Scientist: How does a small protein grip a surface where acidic side chains, which favor water, lie beside greasy ones? That is the problem at this site on a bacterial DUF2185 domain-containing protein.

The target sequence is: MEFPFYASPDTATIVCCHILECQAPILCVSHDEDDGMWQFLCGGTHETDEEKLVSLKWVFDLDNSVSTLKDMPCGYYAEEKTQDDDWIIRKR

The starting minibinder, of 93 residues, is: GPSYYLAWMQLYEDPNEVIMQAFSQVGIDSEEDLRELIDLVRRYDLKDPKQREIAKEEAQEFLRNRGYKNVEVIDITLKEGNPDVVVVGIRLQ

The predicted pose of the binder on its target:
């Protein structure tokens, strides 16, 4: 297996609990300008503080499609309507 | 020149591998020290800038007392949108 990101597999990322518990797919990806953090969210309402830090490898093993966003610059986010749709990248 | 690092902690969780890896880059390899650091920071209301400054000073003194003498805590902030996640700015001398 080849790891497609430029960052190491041990890189810290944020995921929401719904993804961590395998109850929802990754539908939103943010590459944050303030600290360079990658966030992987389910696209639902996140009114609770239930985001956790996991490795980038864990996220990639869960959903290989996130690797298509490896070149997305800080300050951008990506959304897809369903797990099978293309990512739509927007500047925040 | 000095090297600048960011590390992250989850206020209401024990440090996991990714948190420990981030802090090990600046020489903080002890899970026990990280747990105590998280417990210390958690005592402050980090929405209040005055308490963030106090937390920063206390974190700095804690790390010096545990033997991390080349580590300077330059910032402690809440991750925007993730109030249980704290971003720690570190200068390594």
């Amino acid at each position: 297996m080849e790891f497609p990101f430029y960052a190491s597999p041990d890189t810290a990322t944020i995921v929401c609990c719904h993804i961590l518990e395998c109850q929802a797919p990754i539908l939103c990806v943010s590459h944050d300008e303030d600290d360079g953090m990658w966030q992987f969210l389910c696209g639902g309402t996140h009114e609770t503080d239930e985001e956790k830090l996991v490795s980038l490898k864990w996220v990639f093993d869960l959903d290989n499609s996130v690797s298509t966003l490896k070149d997305m610059p800080c300050g951008y986010y990506a959304e897809e309507k369903t797990q099978d749709d293309d990512w739509i990248i927007r500047k925040r | 020149g000095p090297s600048y690092y960011l590390a992250w902690m989850q206020l209401y969780e024990d440090p996991n591998e990714v948190i420990m890896q981030a802090f090990s880059q600046v020489g903080i390899d002890s899970e026990e020290d990280l747990r105590e650091l998280i417990d210390l920071v958690r005592r402050y209301d980090l929405k209040d800038p005055k308490q963030r400054e106090i937390a920063k000073e206390e974190a700095q003194e804690f790390l010096r007392n545990r033997g991390y003498k080349n580590v300077e805590v330059i910032d402690i902030t809440l991750k925007e949108g993730n109030p249980d996640v704290v971003v720690v700015g570190i200068r390594l001398q």

Colleague: The site offers nonpolar A12, I14, M37, L53 and V54 on strands, with acidic D10, D32, D34, D35 and E51 around them. All structures and binding outcomes here are predictions, with no measurements behind them.

Scientist: Each variant is made from the best design so far and compared with it. What does Q10->L/K79->M, in the binder's first strand and a loop, do?

Colleague: Predicted binding is weaker. Binder Q10 originally hydrogen bonds to the backbone of target L53, while K79 lies against target I14 and M37 and forms salt bridges with D32, D34 and D35. Nonpolar replacements cannot supply those polar interactions, a likely cost, although the variant has no reliable bound model to inspect.

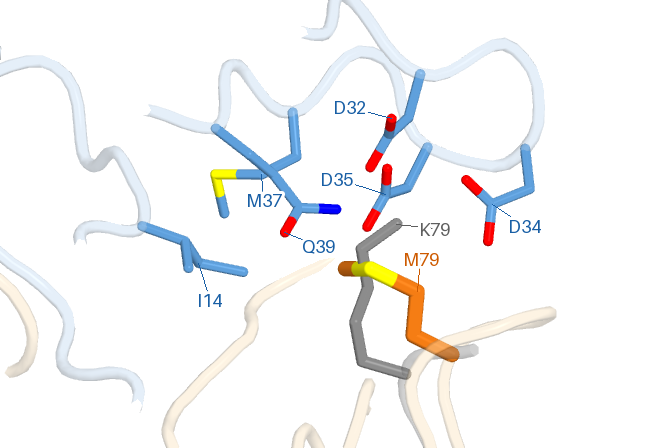
K79->M, overlaid on the earlier pose, with the old side chain gray, the new one orange and target residues, including D32, D34 and D35, blue. The close-ups each come from a single predicted structure, whose polar contacts are dashed; the text counts only contacts that most of the models share.

Scientist: What about V18->D/K79->V, which also changes the first helix?

Colleague: It underperforms in silico. Binder V18 normally nestles against target A12, L53, V54 and S55. The new placement is uncertain, but aspartate would bring charge to a largely nonpolar patch, while valine at 79 removes the charge facing the target's aspartates.

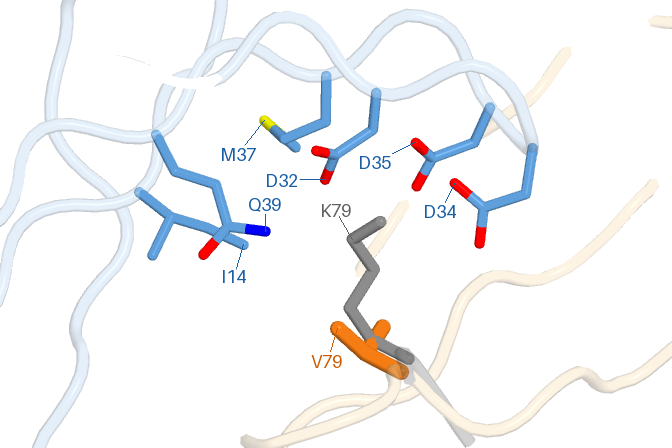
K79->V on the earlier pose, near target I14, D35 and M37.

Scientist: And with both replacements in loops, E13->Q/K79->V?

Colleague: This is predicted to bind worse. Binder E13 has a salt bridge to target K52, so the variant neutralizes both that partner and K79. No dependable complex emerges, and either loss could contribute.

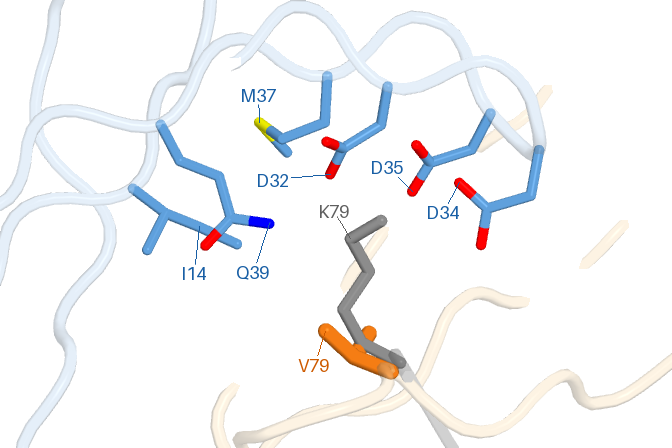
K79->V on the earlier pose, beside target D32, D34 and D35.

Scientist: How does M9->R/E13->P fare, in the first strand and the following loop?

Colleague: It is inferior by the score. Binder M9 only grazes target L53. Proline cannot keep the salt bridge to target K52 and may distort the loop, but without a trustworthy structure the cause stays open.

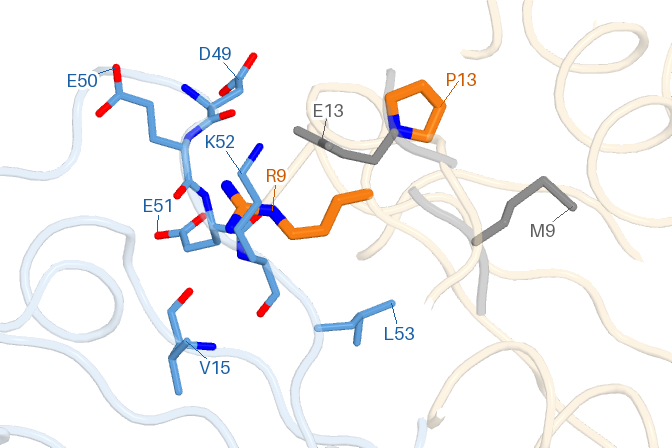
M9->R/E13->P on the earlier pose, with target E51, K52 and L53.

Scientist: What happens with W8->D/V18->M, in the first strand and helix?

Colleague: Predicted binding is reduced. Binder W8 covers target M37 and L53 and hydrogen bonds to D35. Aspartate would give up that broad surface and could repel target D35. The variant cannot be placed reliably, and methionine's share is unknown.

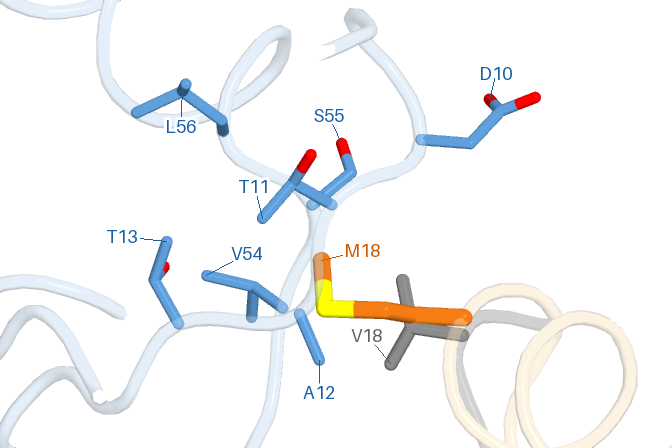
V18->M on the earlier pose, near target A12, V54 and S55.

Scientist: And L6->Y alone, on the first strand?

Colleague: It is predicted to bind worse. Binder L6 rests against target D35. The tyrosine variant has no convincing docked arrangement, so the contacts do not explain the result.

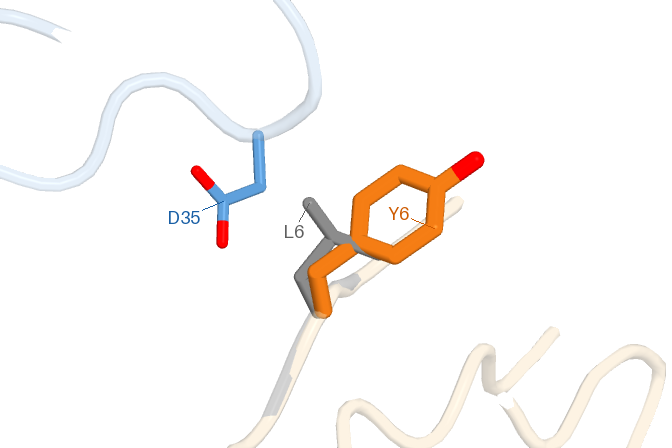
L6->Y on the earlier pose, beside target D35.

Scientist: What of Q21->Y/K79->H, in the first helix and a loop?

Colleague: The pair underperforms in silico. Binder Q21 has only marginal contact with target D10. Histidine is shorter than lysine and mostly neutral, so it probably serves the target's aspartates poorly, though the new geometry is unresolved.

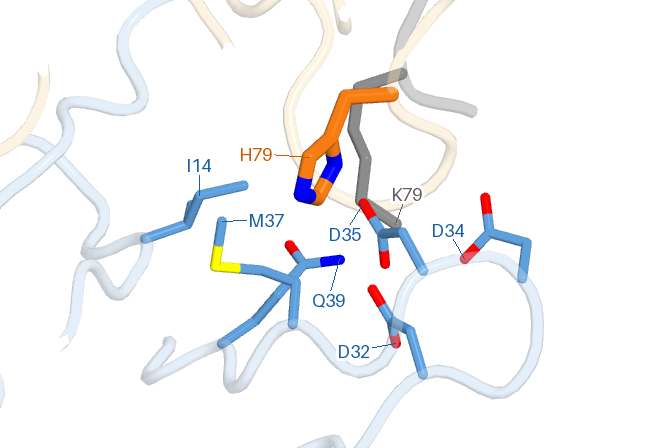
K79->H on the earlier pose, with target D32, D34 and D35.

Scientist: How about T77->Y/N82->H, in the second strand and the loop after it?

Colleague: Predicted binding is stronger, and both replacements carry forward. Binder N82 hydrogen bonds to target E51; histidine keeps that bond, adds one to Q39 and lays its ring against I14. Binder T77 has no consistent contact, whereas tyrosine brushes target D34 and D35. Elsewhere, binder W8 and V85 gain contact with target A12 and L53, respectively. Histidine seems suited to this mixed polar and nonpolar spot, but neither replacement is isolated.

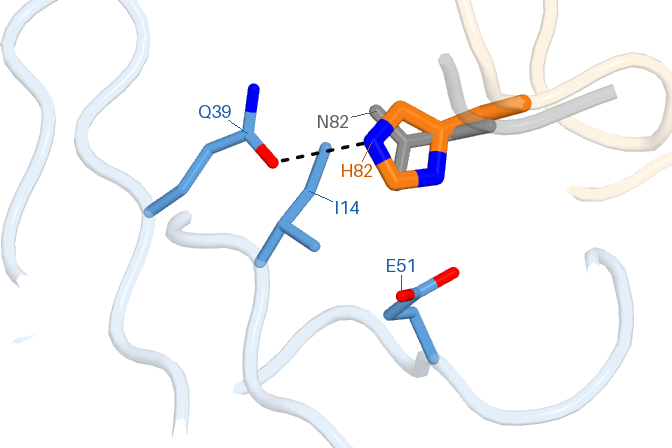
N82->H with target I14, Q39 and E51.

Scientist: On that design, what does the loop replacement K79->R do?

Colleague: Predicted binding is much weaker, with no credible bound arrangement. Arginine keeps the positive charge, so charge alone appears insufficient. Lysine's slim chain may fit along target I14 and M37 and reach the aspartates in a way that the broader guanidinium group prevents.

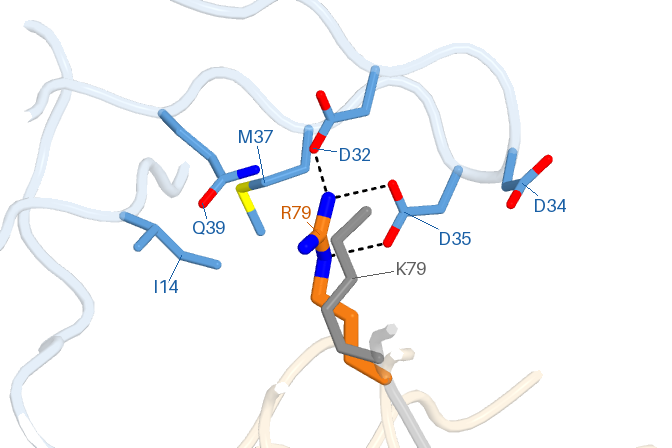
K79->R among target I14, D32, D34, D35 and M37.

Scientist: And V18->S/H82->N, in the helix and loop?

Colleague: It is far inferior by the score. Serine offers less nonpolar surface to target A12, L53 and V54, and returning to asparagine removes the ring that meets target I14 and Q39. Both are plausible costs, though the variant's placement is uncertain.

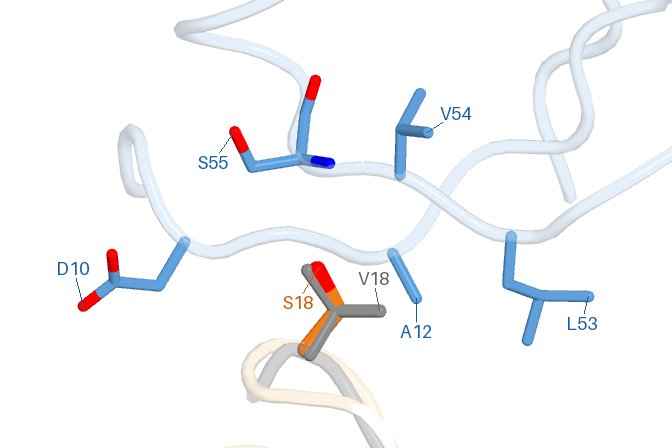
V18->S on the earlier pose, near target A12, L53 and V54.

Scientist: What about K79->Y/D84->S, within one loop?

Colleague: This is predicted to bind much worse. Binder D84 only skims target T48 and E51, while tyrosine at 79 cannot form lysine's salt bridges. That makes position 79 the likelier cause, with no reliable model to confirm it.

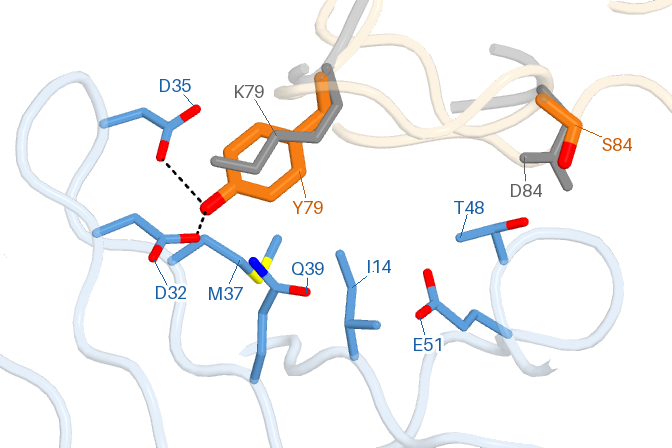
K79->Y/D84->S with target D32, D35, T48 and E51.

Scientist: What does the strand replacement L6->Y do in the present background?

Colleague: It greatly outperforms the best design so far in silico and is kept. Like leucine, tyrosine contacts target D35, but it also hydrogen bonds to the backbone of D34. Binder Y77 now rests on and hydrogen bonds to target D34, and binder V87 meets target D35. The same replacement is unfavorable in the starting design, so its benefit appears to depend on binder Y77, H82 or both.

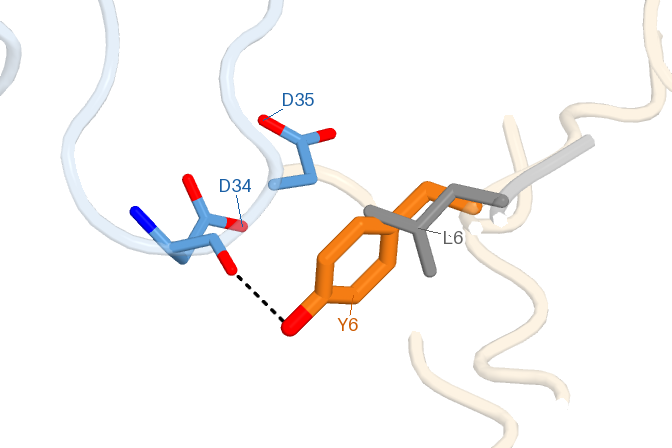
L6->Y beside target D34 and D35.

Scientist: And Q10->G, further along that strand?

Colleague: Predicted binding is sharply reduced. Glutamine lies against target L53 and bonds to its backbone, whereas glycine hardly reaches it. Binder V85 and V87 also lose their contacts with target L53 and D35. Glycine's flexibility may loosen the strand as well.

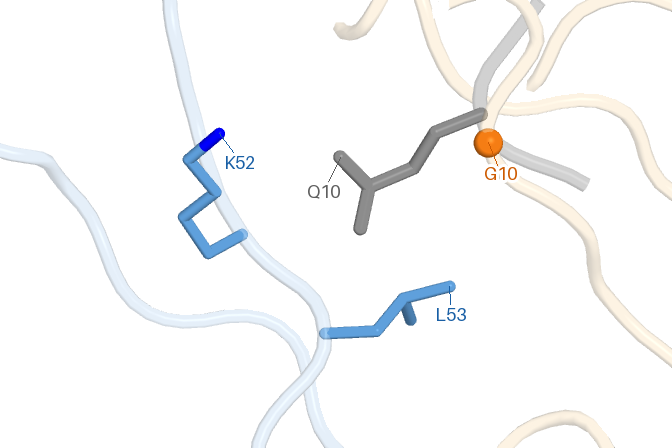
Q10->G with target K52 and L53.

Scientist: How do the loop replacements E13->Q/H82->S fare?

Colleague: They underperform badly in silico. The salt bridge from binder position 13 to target K52 becomes a hydrogen bond. Serine loses histidine's bonds to target Q39 and E51 and its contact with I14. The binder also shifts, and its Y77 and V85 lose packing, so the cost probably extends beyond the replaced residues.

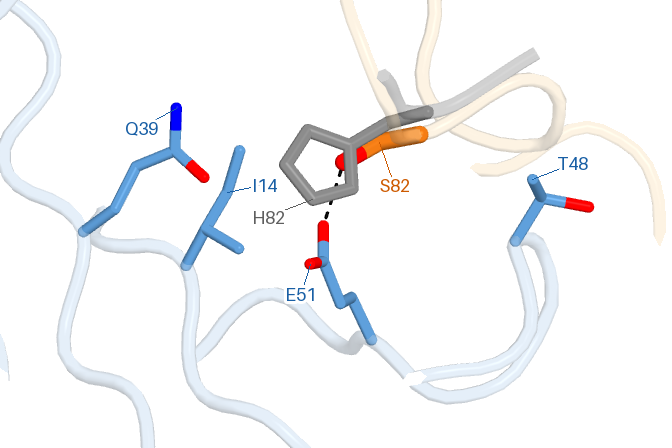
H82->S near target I14, Q39 and E51.

Scientist: What about V85->I, on the third strand?

Colleague: Predicted binding is essentially unchanged, and valine stays. Valine contacts target L53, while isoleucine contacts I14 instead, apparently an even trade between nonpolar neighbors.

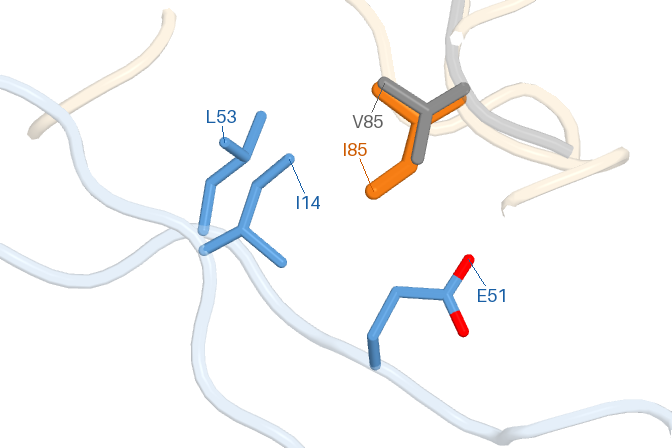
V85->I with target I14, E51 and L53.

Scientist: And V18->Y/V87->R, in the first helix and third strand?

Colleague: Predicted binding is improved, so both carry forward. Tyrosine retains valine's contacts with target A12, L53, V54 and S55 and adds hydrogen bonds to the backbone of D10 and A12. Arginine only grazes target D35, where valine sat more closely. Binder Q10 gains a bond to the backbone of target E51, and binder Y77 gains one to target D35. In exchange, binder Y6 loses its hold on target D34 and D35, and binder W8 its bond to D35. Tyrosine's combination of packing and hydrogen bonding is an attractive explanation, but the gain belongs to the pair.

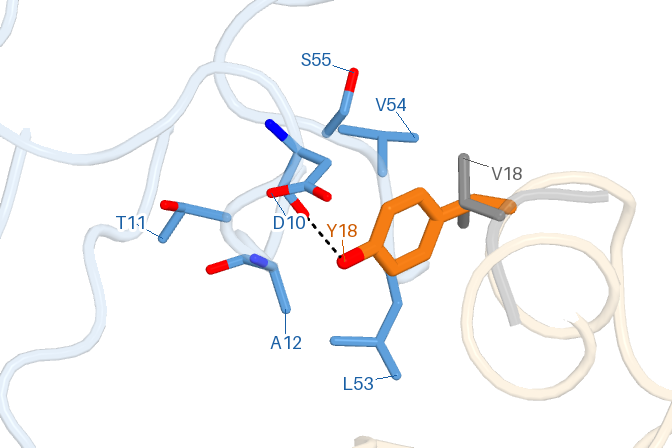
V18->Y, with the old binder laid onto the new pose, near target D10, A12, L53 and V54.

Scientist: What does Y18->R/D84->S do, in the helix and loop?

Colleague: It is predicted to bind far worse. Arginine lies against target V54 and W58, abandoning tyrosine's backbone bonds, and binder W8 loses contact with target L53. Serine removes a negative charge near target E51, but any relief seems outweighed.

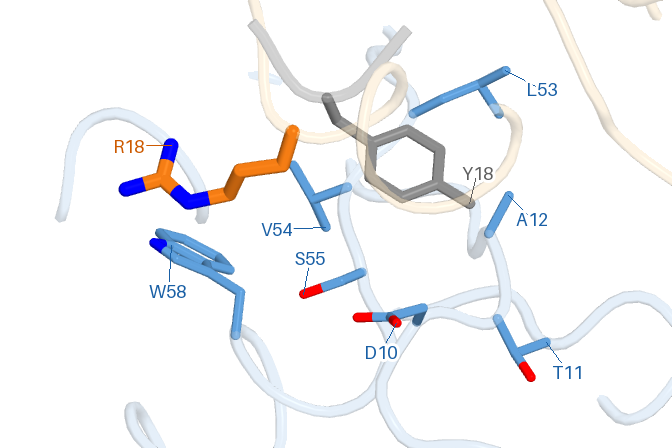
Y18->R with target D10, A12, V54 and W58.

Scientist: How about Q25->I/K79->L, also in the first helix and that loop?

Colleague: Predicted binding is much weaker. Binder Q25 hydrogen bonds to target D10, and K79 pairs with target D32 and D35. Hydrocarbon side chains can do neither, which probably matters, although no dependable complex shows the consequences.

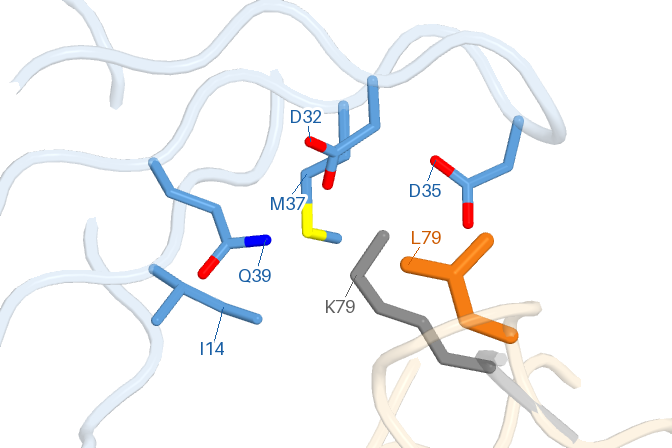
K79->L on the earlier pose, near target I14, D32, D35 and M37.

Scientist: And Y77->R/D84->N, in the second strand and loop?

Colleague: That variant is inferior by the score. Tyrosine leans on and hydrogen bonds to target D35, while arginine finds no lasting partner. Asparagine removes the like charge near target E51 but only brushes T48, and binder E13 loses packing against target K52. Making the binder more positive apparently does not make up for specific contacts.

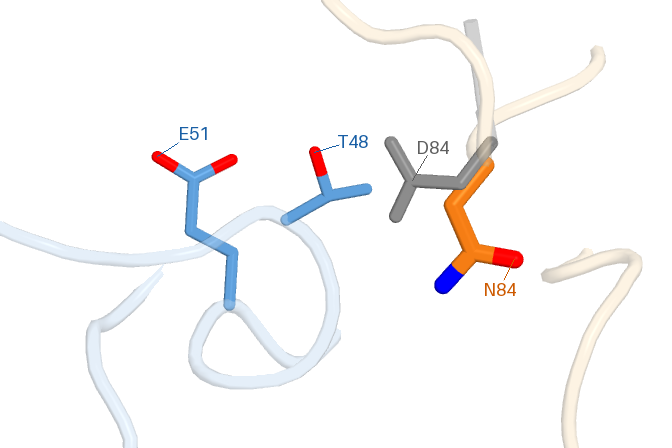
D84->N beside target T48 and E51.

Scientist: Which design is best overall?

Colleague: The one carrying L6->Y/V18->Y/T77->Y/N82->H/V87->R. It is predicted to bind far better than the start, and its interface is modelled with confidence.

Its sequence is: GPSYYYAWMQLYEDPNEYIMQAFSQVGIDSEEDLRELIDLVRRYDLKDPKQREIAKEEAQEFLRNRGYKNVEVIDIYLKEGHPDVVRVGIRLQ

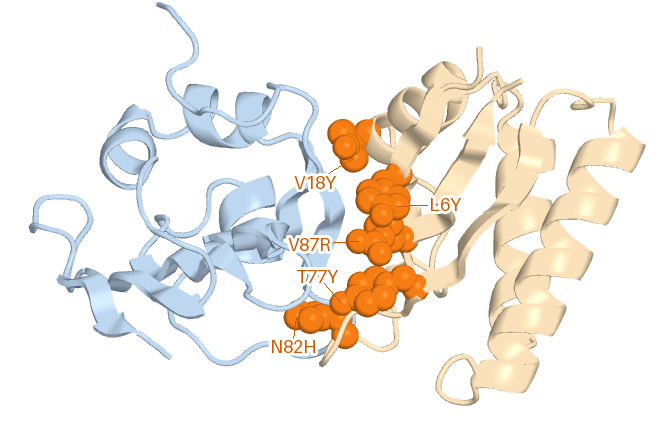
The whole final complex, with the target pale blue, the binder pale orange and side chains that differ from the start as orange spheres.

Scientist: So what does this target want from a binder?

Colleague: The predictions favor side chains that cover nonpolar surface while placing a polar group precisely. Binder K79 does this across target I14 and M37 toward D32 and D35. Binder H82 meets target I14, Q39 and E51, while binder Q10 and Y18 combine packing around target L53 with bonds to the target's backbone. Binder W8 supplies a broad aromatic surface, supported at target L53 by binder I19 and N16. Binder E13, Q25 and Y77 provide polar partners for target K52, D10 and D35, respectively. Tyrosine at binder position 6 is favored only in context, and its direct contacts do not persist in the final model.

The predictions argue against replacing binder K79, even with arginine, or stripping the side chain from Q10. With less certainty, because those replacements come in pairs, they also disfavor charged or small polar residues at binder position 18, smaller residues at 82, an acid at 8 and loss of the acid at 13. Acidic as this target is, they favor a fitted contact over simply adding positive charge.